The binder covers a largely helical surface of Hmrr, a MerR-family heavy metal resistance regulator from Alphaproteobacteria, where acidic side chains lie among small hydrophobic patches. It is a 94-residue minibinder that meets this surface mainly with its β-strands and loops. All structures and binding effects described here are inferred by computation, not observed in experiments.

Target sequence: MALKIGEVAKRTGCNIETIRYYERIGVIDAPPRRGAYRDYGPHDTERLRFIRRARELGFSLEEVRALLDLTPGQEVRCDEVQSIAEQHLANIRAKRADLERMENALAKLIEQCGTTSNDRCPVLESLAGEG

Starting binder sequence: MSIKEKIKEAVEKLFPDYEITVLFAKRANGSALIIVWLSDKSVKNPYLYRVAYRYFYKGGKVEFRAARRRPKSKLEITEETIEKIRKAVQEVLQ

This is the structural model for those sequences.
């Protein structure tokens, strides 16, 4: 069943500009045309959904390209996919640790805003450096 | 320097006329996926013209898994190139 780009966007959750970008950079193949319009098939829709799900999990475009190189029409080696996934999970965990540190630092500054001084804002003083 | 950057440099020495991109993805058990992409430096969109060489590191050995050429690429996949890259990756990893 062939689809126009608007229907593909609706079914995949990718906006039209993103679909065109992916085609432009070769992440998806240019579909055949019917007149002035591109005809997207089921394989195009499946590929776009795969890309969308990977991007939702925070995989970079380079990681998505690597995953696509592992999956289209070839036997998938689970250890190779697990390598990409495990490295990504490690990166996510590192970011969580960084965010936790940022959260704690900001929370402490906000707690300091309980002072009665009208002339001072601890958050602004911290961001500006030594007050 | 990261392992990824060391692999990139080692392969660049073998193929100075190519643009080299590397993915290095390590598992907790010490195994790793290595993908080395080669593309002609003159192309505007390297992704459309590249060749991917895939390797897996496990138990101290780098094993070739597959190579894939994008349809527009003029680059050939040869056993000589596969082995040259494998050896370079092996030397960086151990």
């Amino acid at each position: 069943m062939a689809l126009k780009i608007g229907e593909v966007a609706k079914r995949t959750g990718c906006n039209i500009e993103t679909i065109r970008y992916y085609e432009r950079i070769g992440v998806i193949d240019a579909p055949p045309r019917r007149g002035a319009y591109r005809d997207y098939g089921p394989h195009d829709t499946e590929r776009l959904r795969f890309i969308r799900r990977a991007r939702e999990l925070g995989f970079s475009l380079e990681e998505v390209r690597a995953l696509l190189d592992l999956t289209p029409g070839q036997e998938v080696r689970c250890d190779e996919v697990q390598s990409i996934a495990e490295q990504h999970l490690a990166n996510i965990r590192a970011k969580r640790a960084d965010l936790e540190r940022m959260e704690n630092a900001l929370a402490k500054l906000i707690e300091q805003c309980g002072t009665t001084s009208n002339d001072r804002c601890p958050v602004l003083e911290s961001l500006a450096g030594e007050g | 320097m990261s392992i990824k950057e060391k692999i990139k440099e080692a392969v660049e020495k073998l193929f100075p006329d190519y643009e080299i991109t590397v993915l290095f993805a390590k598992r907790a058990n010490g195994s790793a996926l290595i993908i080395v992409w080669l593309s002609d430096k003159s192309v505007k969109n390297p992704y459309l013209y590249r060749v991917a060489y895939r390797y897996f590191y496990k138990g101290g050995k780098v094993e070739f898994r597959a190579a894939r050429r994008r349809p527009k690429s003029k680059l050939e996949i040869t056993e000589e190139t596969i082995e040259k890259i494998r050896k370079a990756v092996q030397e960086v990893l151990q």

Each variant is made from the running best and compared with it. Edits always refer to the binder.

The first variant is L33N/R68Y/R70S. On the target, the original leucine rests against Glu80 and Ile84, while the two arginines make a salt bridge with Asp69 and a hydrogen bond to the Gly26 backbone, respectively. Predicted affinity is far lower, and no reliable binding mode emerges. Losing hydrophobic contact and positive charge together may explain this, though the edits cannot be separated.

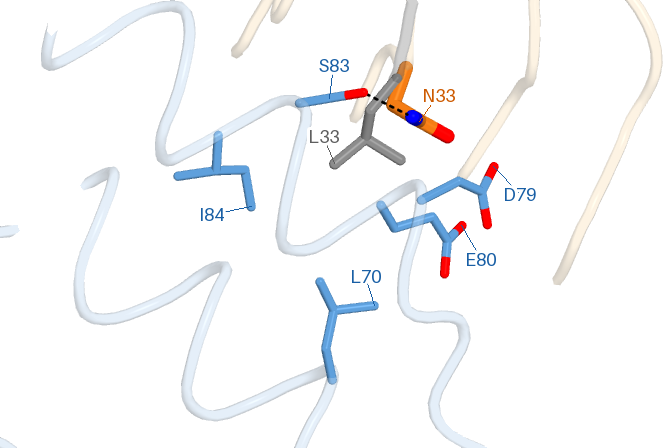
L33N near target Leu70, Asp79, Glu80, Ser83 and Ile84, with the old side chain gray, the new one orange and target residues blue. The close-ups each come from a single predicted structure, whose polar contacts are dashed; the text follows the consensus of the predictions, so the two can differ.

In L23F/N29D/Y47W, binder Leu23 starts out grazing target Ala66, Asn29 has no stable partner, and Tyr47 lies against target Gly26, Val27 and Arg65. The combination is predicted to strengthen binding and becomes the running best. Phe23 reaches target Glu62, Glu63, Ala66 and Ile84, Trp47 keeps only the arginine contact, and Asp29 stays off the interface. Binder Arg70 trades its backbone bond for a salt bridge with target Asp29. The phenyl ring's wider coverage is a plausible, though unisolated, source of the gain.

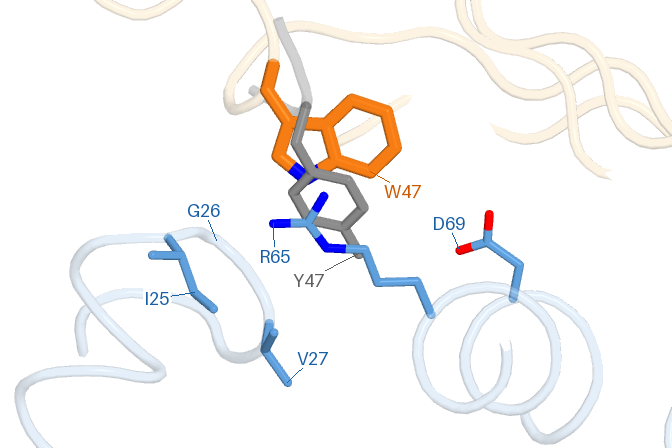
Y47W beside target Ile25, Gly26, Val27, Arg65 and Asp69.

K26Q/F56L/R65E alters a lysine that brushes target Ser83 and Gln87, a phenylalanine lying on target Asp79 and Glu80, and an arginine that forms salt bridges with that same pair. Binding is predicted to weaken sharply, leaving the binder's placement uncertain. A glutamate facing these carboxylates would probably be repelled, and the smaller leucine may add to the cost.

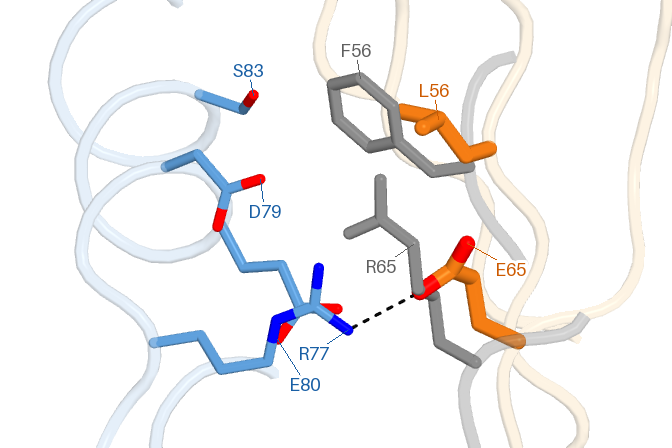
R65E and F56L with target Arg77, Asp79, Glu80 and Ser83.

K26E/R50M replaces the same lysine and an arginine that only skims target Gly26 and Asp69. Predicted affinity is essentially unchanged, so the running best stays. Glu26 and Met50 make only faint contact, with target Gln87 and Asp69 respectively. Neither original charge seems essential in this background.

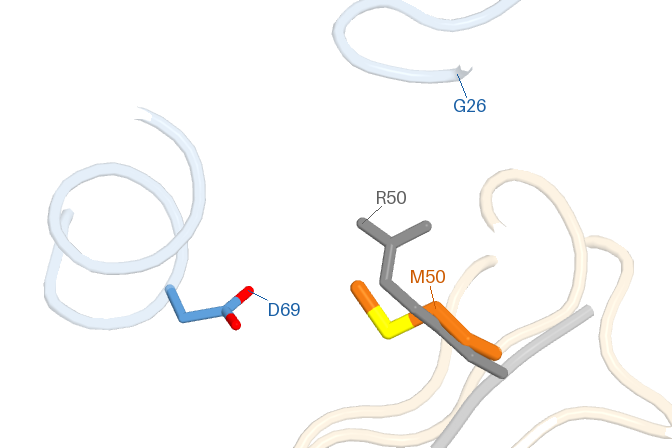
R50M near target Gly26 and Asp69.

F23K/R70W exchanges the ring spanning target Ala66 and Ile84, along with the arginine paired with target Asp29. This variant is predicted to weaken binding. Lys23 gains a salt bridge with target Glu63 and a hydrogen bond to Gln87, while Trp70 settles against target Asp69. These contacts apparently do not repay the lost aromatic packing and the lost arginine salt bridge.

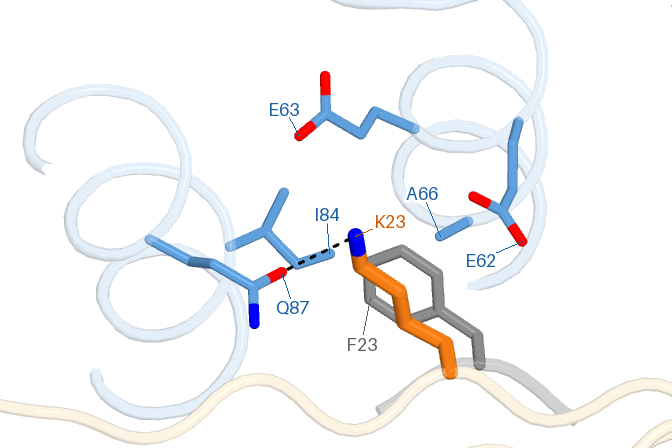
F23K among target Glu62, Glu63, Ala66, Ile84 and Gln87.

F15L/E79P changes a loop residue and a helix residue, neither in lasting contact with the target. Predicted affinity is higher, and both edits are carried forward. The new residues also stay clear of the target, but binder Leu33 now reaches target Leu70 and binder Trp37 meets target Arg65. The effect may run through the binder's fold, as no direct contact explains it.

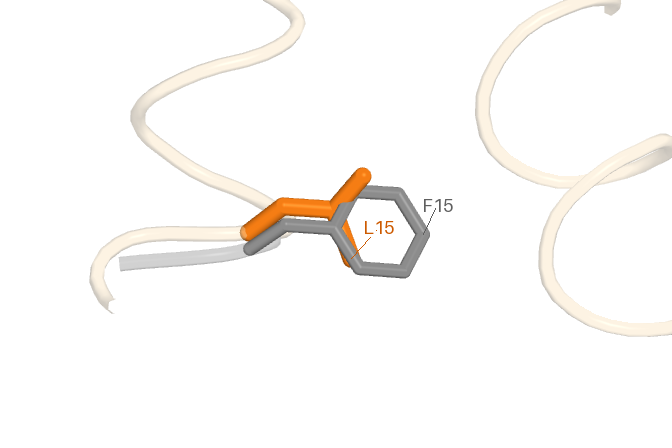
F15L, with no target residue near enough to draw.

Next is R27Q/A28V/A52V. Binder Arg27 lies along target Gln82, Ser83 and Glu86, hydrogen-bonding to the glutamine and forming a salt bridge with the glutamate. Binder Ala28 binds target Glu86 through its backbone, and Ala52 grazes target Asp69. Predicted binding holds about level, and the edits are not kept. Gln27 loses the salt bridge but adds hydrogen bonds to target Ser83 and the Asp79 backbone, which may compensate. Val28 preserves the backbone bond, and Val52 sits more firmly on target Asp69.

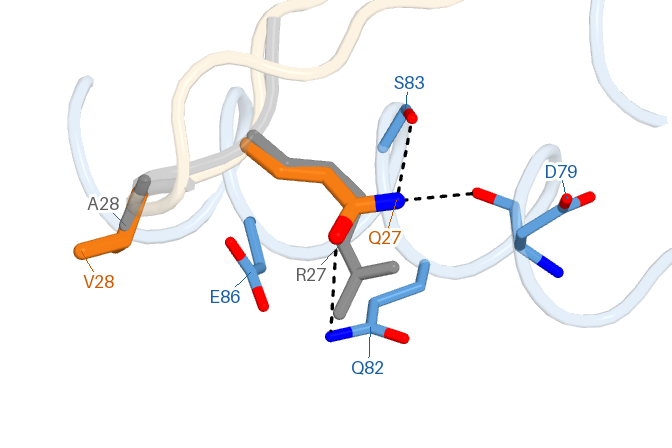
R27Q and A28V alongside target Asp79, Gln82, Ser83 and Glu86.

R27D/R65G replaces the arginines paired with target Glu86 and with target Asp79 and Glu80. Predicted affinity falls steeply, with no dependable model of the complex. Aspartate brings a like charge to the acidic surface, while glycine removes the salt bridges and may loosen its strand.

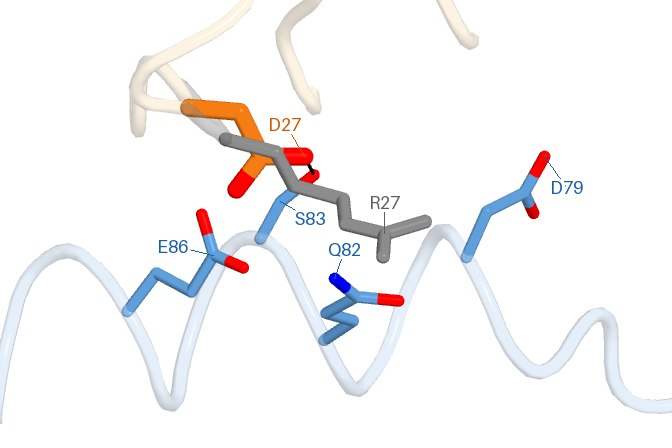
R27D with target Asp79, Gln82, Ser83 and Glu86.

F23Y/R54L adds a hydroxyl to the ring over target Ala66 and Ile84, and replaces an arginine that rests on target Leu70 and pairs with Glu80. The pair is predicted to weaken binding severely, and no clear binding mode is found. The hydroxyl may be hard to bury, or the missing salt bridge may be responsible.

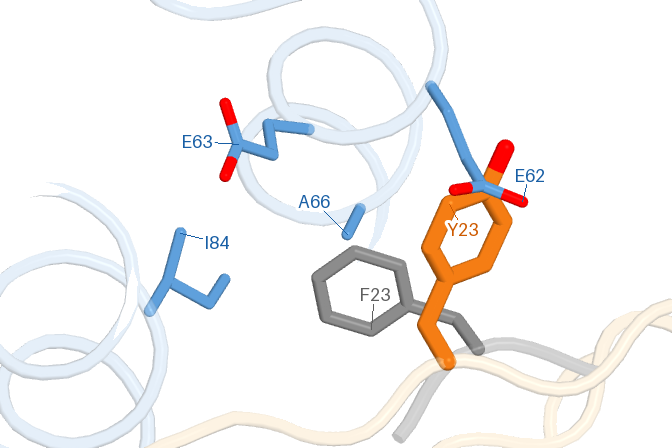
F23Y overlaid on the running best's pose, near target Glu62, Glu63, Ala66 and Ile84.

In V22Q/L48S/R65Y, the outgoing valine just reaches target Glu62, the leucine touches target Gly26, and the arginine bridges target Asp79 and Glu80. Predicted affinity is much lower, and the binder cannot be placed with confidence. Every replacement of binder Arg65 so far shares this result, suggesting that its charge matters, although each comes with other edits.

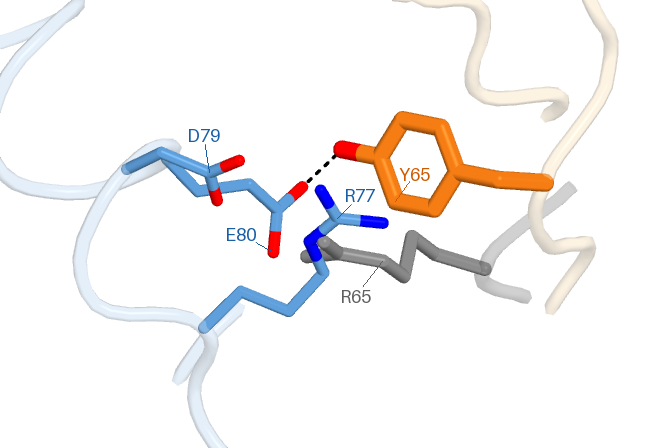
R65Y near target Arg77, Asp79 and Glu80.

L33R/L48I/R68A affects a leucine on target Leu70, Glu80 and Ile84, another on target Gly26, and an arginine that pairs with target Asp69 and touches Pro72. The prediction is for far weaker binding, without a settled pose. Arg33 probably suits the hydrophobic patch poorly despite the nearby acid, and Ala68 cannot form a salt bridge.

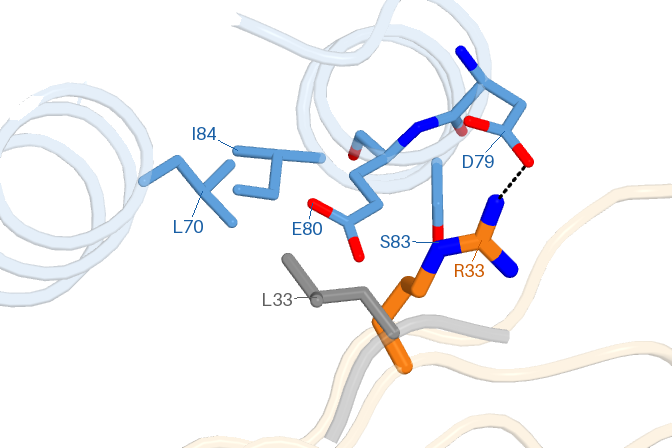
L33R facing target Leu70, Asp79, Glu80, Ser83 and Ile84.

R27Y/F56D/R70Y swaps the arginine at target Glu86, the ring on target Asp79 and Glu80, and the arginine bound to target Gly26 and Asp29. Predicted affinity drops greatly, and the complex is too uncertain to assign contacts. Removing positive charges while adding an aspartate beside acids is likely unfavorable.

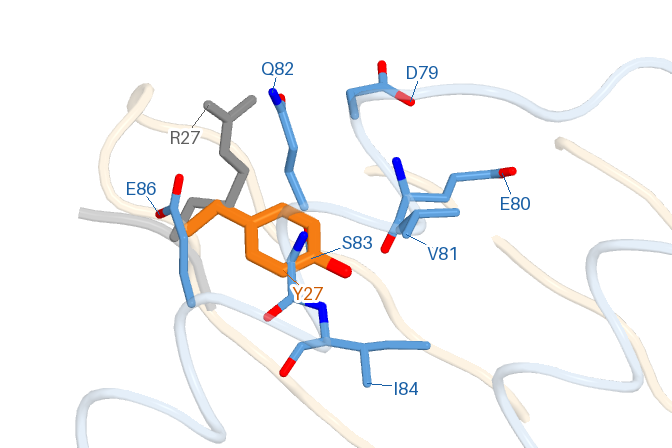
R27Y overlaid on the running best's pose, beside target Asp79 through Ile84 and Glu86.

R27Y/A32S combines the same replacement of the Glu86-bound arginine with an edit to an alanine that brushes target Ser83. It is predicted to weaken binding greatly, again with no trustworthy pose. Since glutamine is tolerated at binder position 27, the rigid ring's shape may matter more than the lost charge, though the serine could contribute.

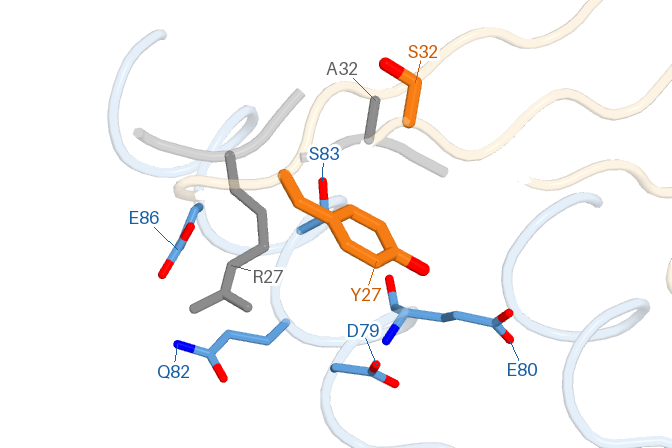
R27Y and A32S near target Asp79, Glu80, Gln82, Ser83 and Glu86.

Of the residues changed in E19N/L48P/A66G, only binder Leu48 has a steady target contact, at Gly26. The variant is predicted to strengthen binding and becomes the running best. Pro48 lightly touches target Glu23, Arg24 and Gly26, while Asn19 and Gly66 make no stable contact. Nearby, binder Trp47 gains target Ile25, and binder Arg50 takes over the bond to the Gly26 backbone from binder Arg70. Proline may shape this loop favorably, but its share of the gain is unknown.

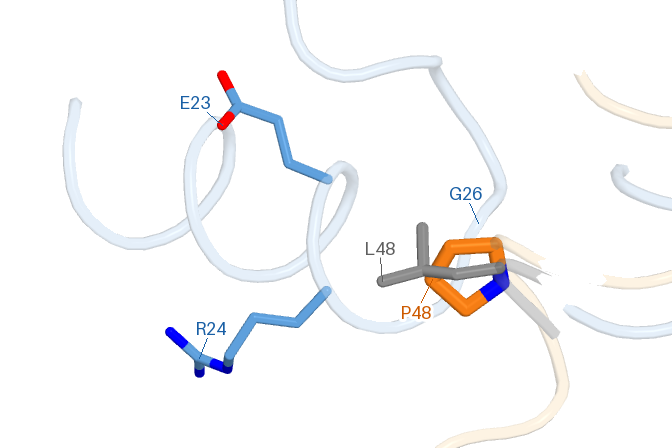
L48P next to target Glu23, Arg24 and Gly26.

K26E/W37Q alters a lysine whose backbone binds target Gln87 and a tryptophan that covers target Glu62, Arg65 and Ala66 and hydrogen-bonds to Asp69. Predicted affinity is lower. Gln37 keeps the hydrogen bond but loses the packing, and the backbone bonds from binder positions 24 and 26 to target Gln87 disappear. K26E appeared in a neutral variant earlier, so the lost indole is the likelier cause, although the background has changed.

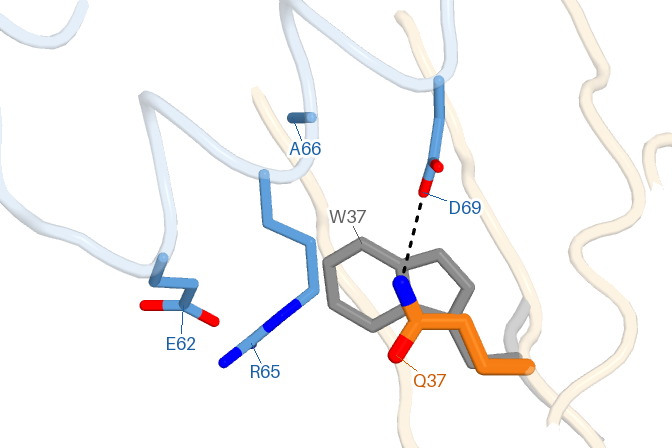
W37Q with target Glu62, Arg65, Ala66 and Asp69.

R27K/L33Y/P71A changes the arginine paired with target Glu86, the leucine on target Leu70, Glu80 and Ile84, and a proline against target Asp29. Binding is predicted to weaken substantially. Lys27 loses the salt bridge, Tyr33 keeps the leucine's partners, and Ala71 retains only a slight touch. Binder Trp37 also leaves target Ala66. The tyrosine's bulk may shift the sheet, but the contacts do not fully explain so large a drop.

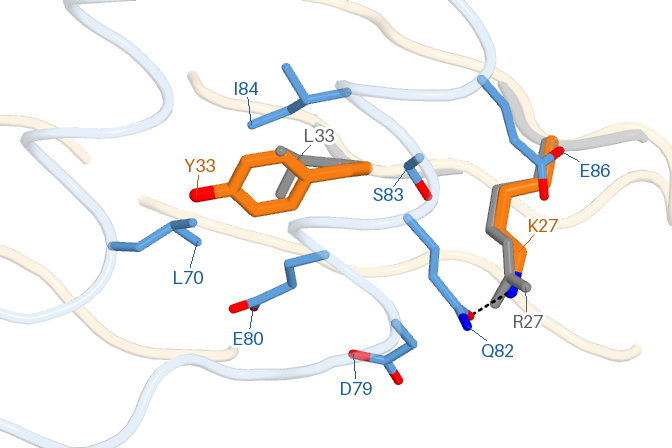
R27K and L33Y among target Leu70, Asp79, Glu80, Gln82, Ser83, Ile84 and Glu86.

The overall best design carries F15L/E19N/L23F/N29D/Y47W/L48P/A66G/E79P. Its predicted affinity is far higher than the starting binder's, and its interface is modelled with confidence.

Final binder sequence: MSIKEKIKEAVEKLLPDYNITVFFAKRADGSALIIVWLSDKSVKNPWPYRVAYRYFYKGGKVEFRGARRRPKSKLEITPETIEKIRKAVQEVLQ

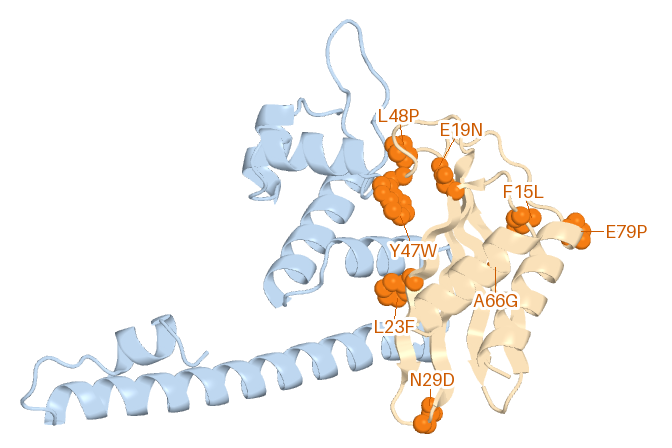
The final complex, with the target pale blue, the binder pale orange and side chains that differ from the start as orange spheres.

The predictions favor hydrophobic cover for target Ala66, Leu70 and Ile84, supplied by binder Phe23, Leu33, Ile35 and Trp37. Around it, they favor binder Arg54 and Arg65 facing target Glu80, with Phe56 alongside, and arginine or glutamine at binder position 27 against target Gln82, Ser83 and Glu86. Backbone bonds from the binder's first strand to target Gln87 and a loop bearing Trp47 and Pro48 near target Ile25 and Gly26 complete the interface.

The predictions argue against acidic residues facing target Asp79, Glu80 or Glu86, tyrosine at binder position 27, and polar or bulkier replacements at binder positions 23 and 33. Because every variant combines edits, these preferences remain inferences rather than isolated effects.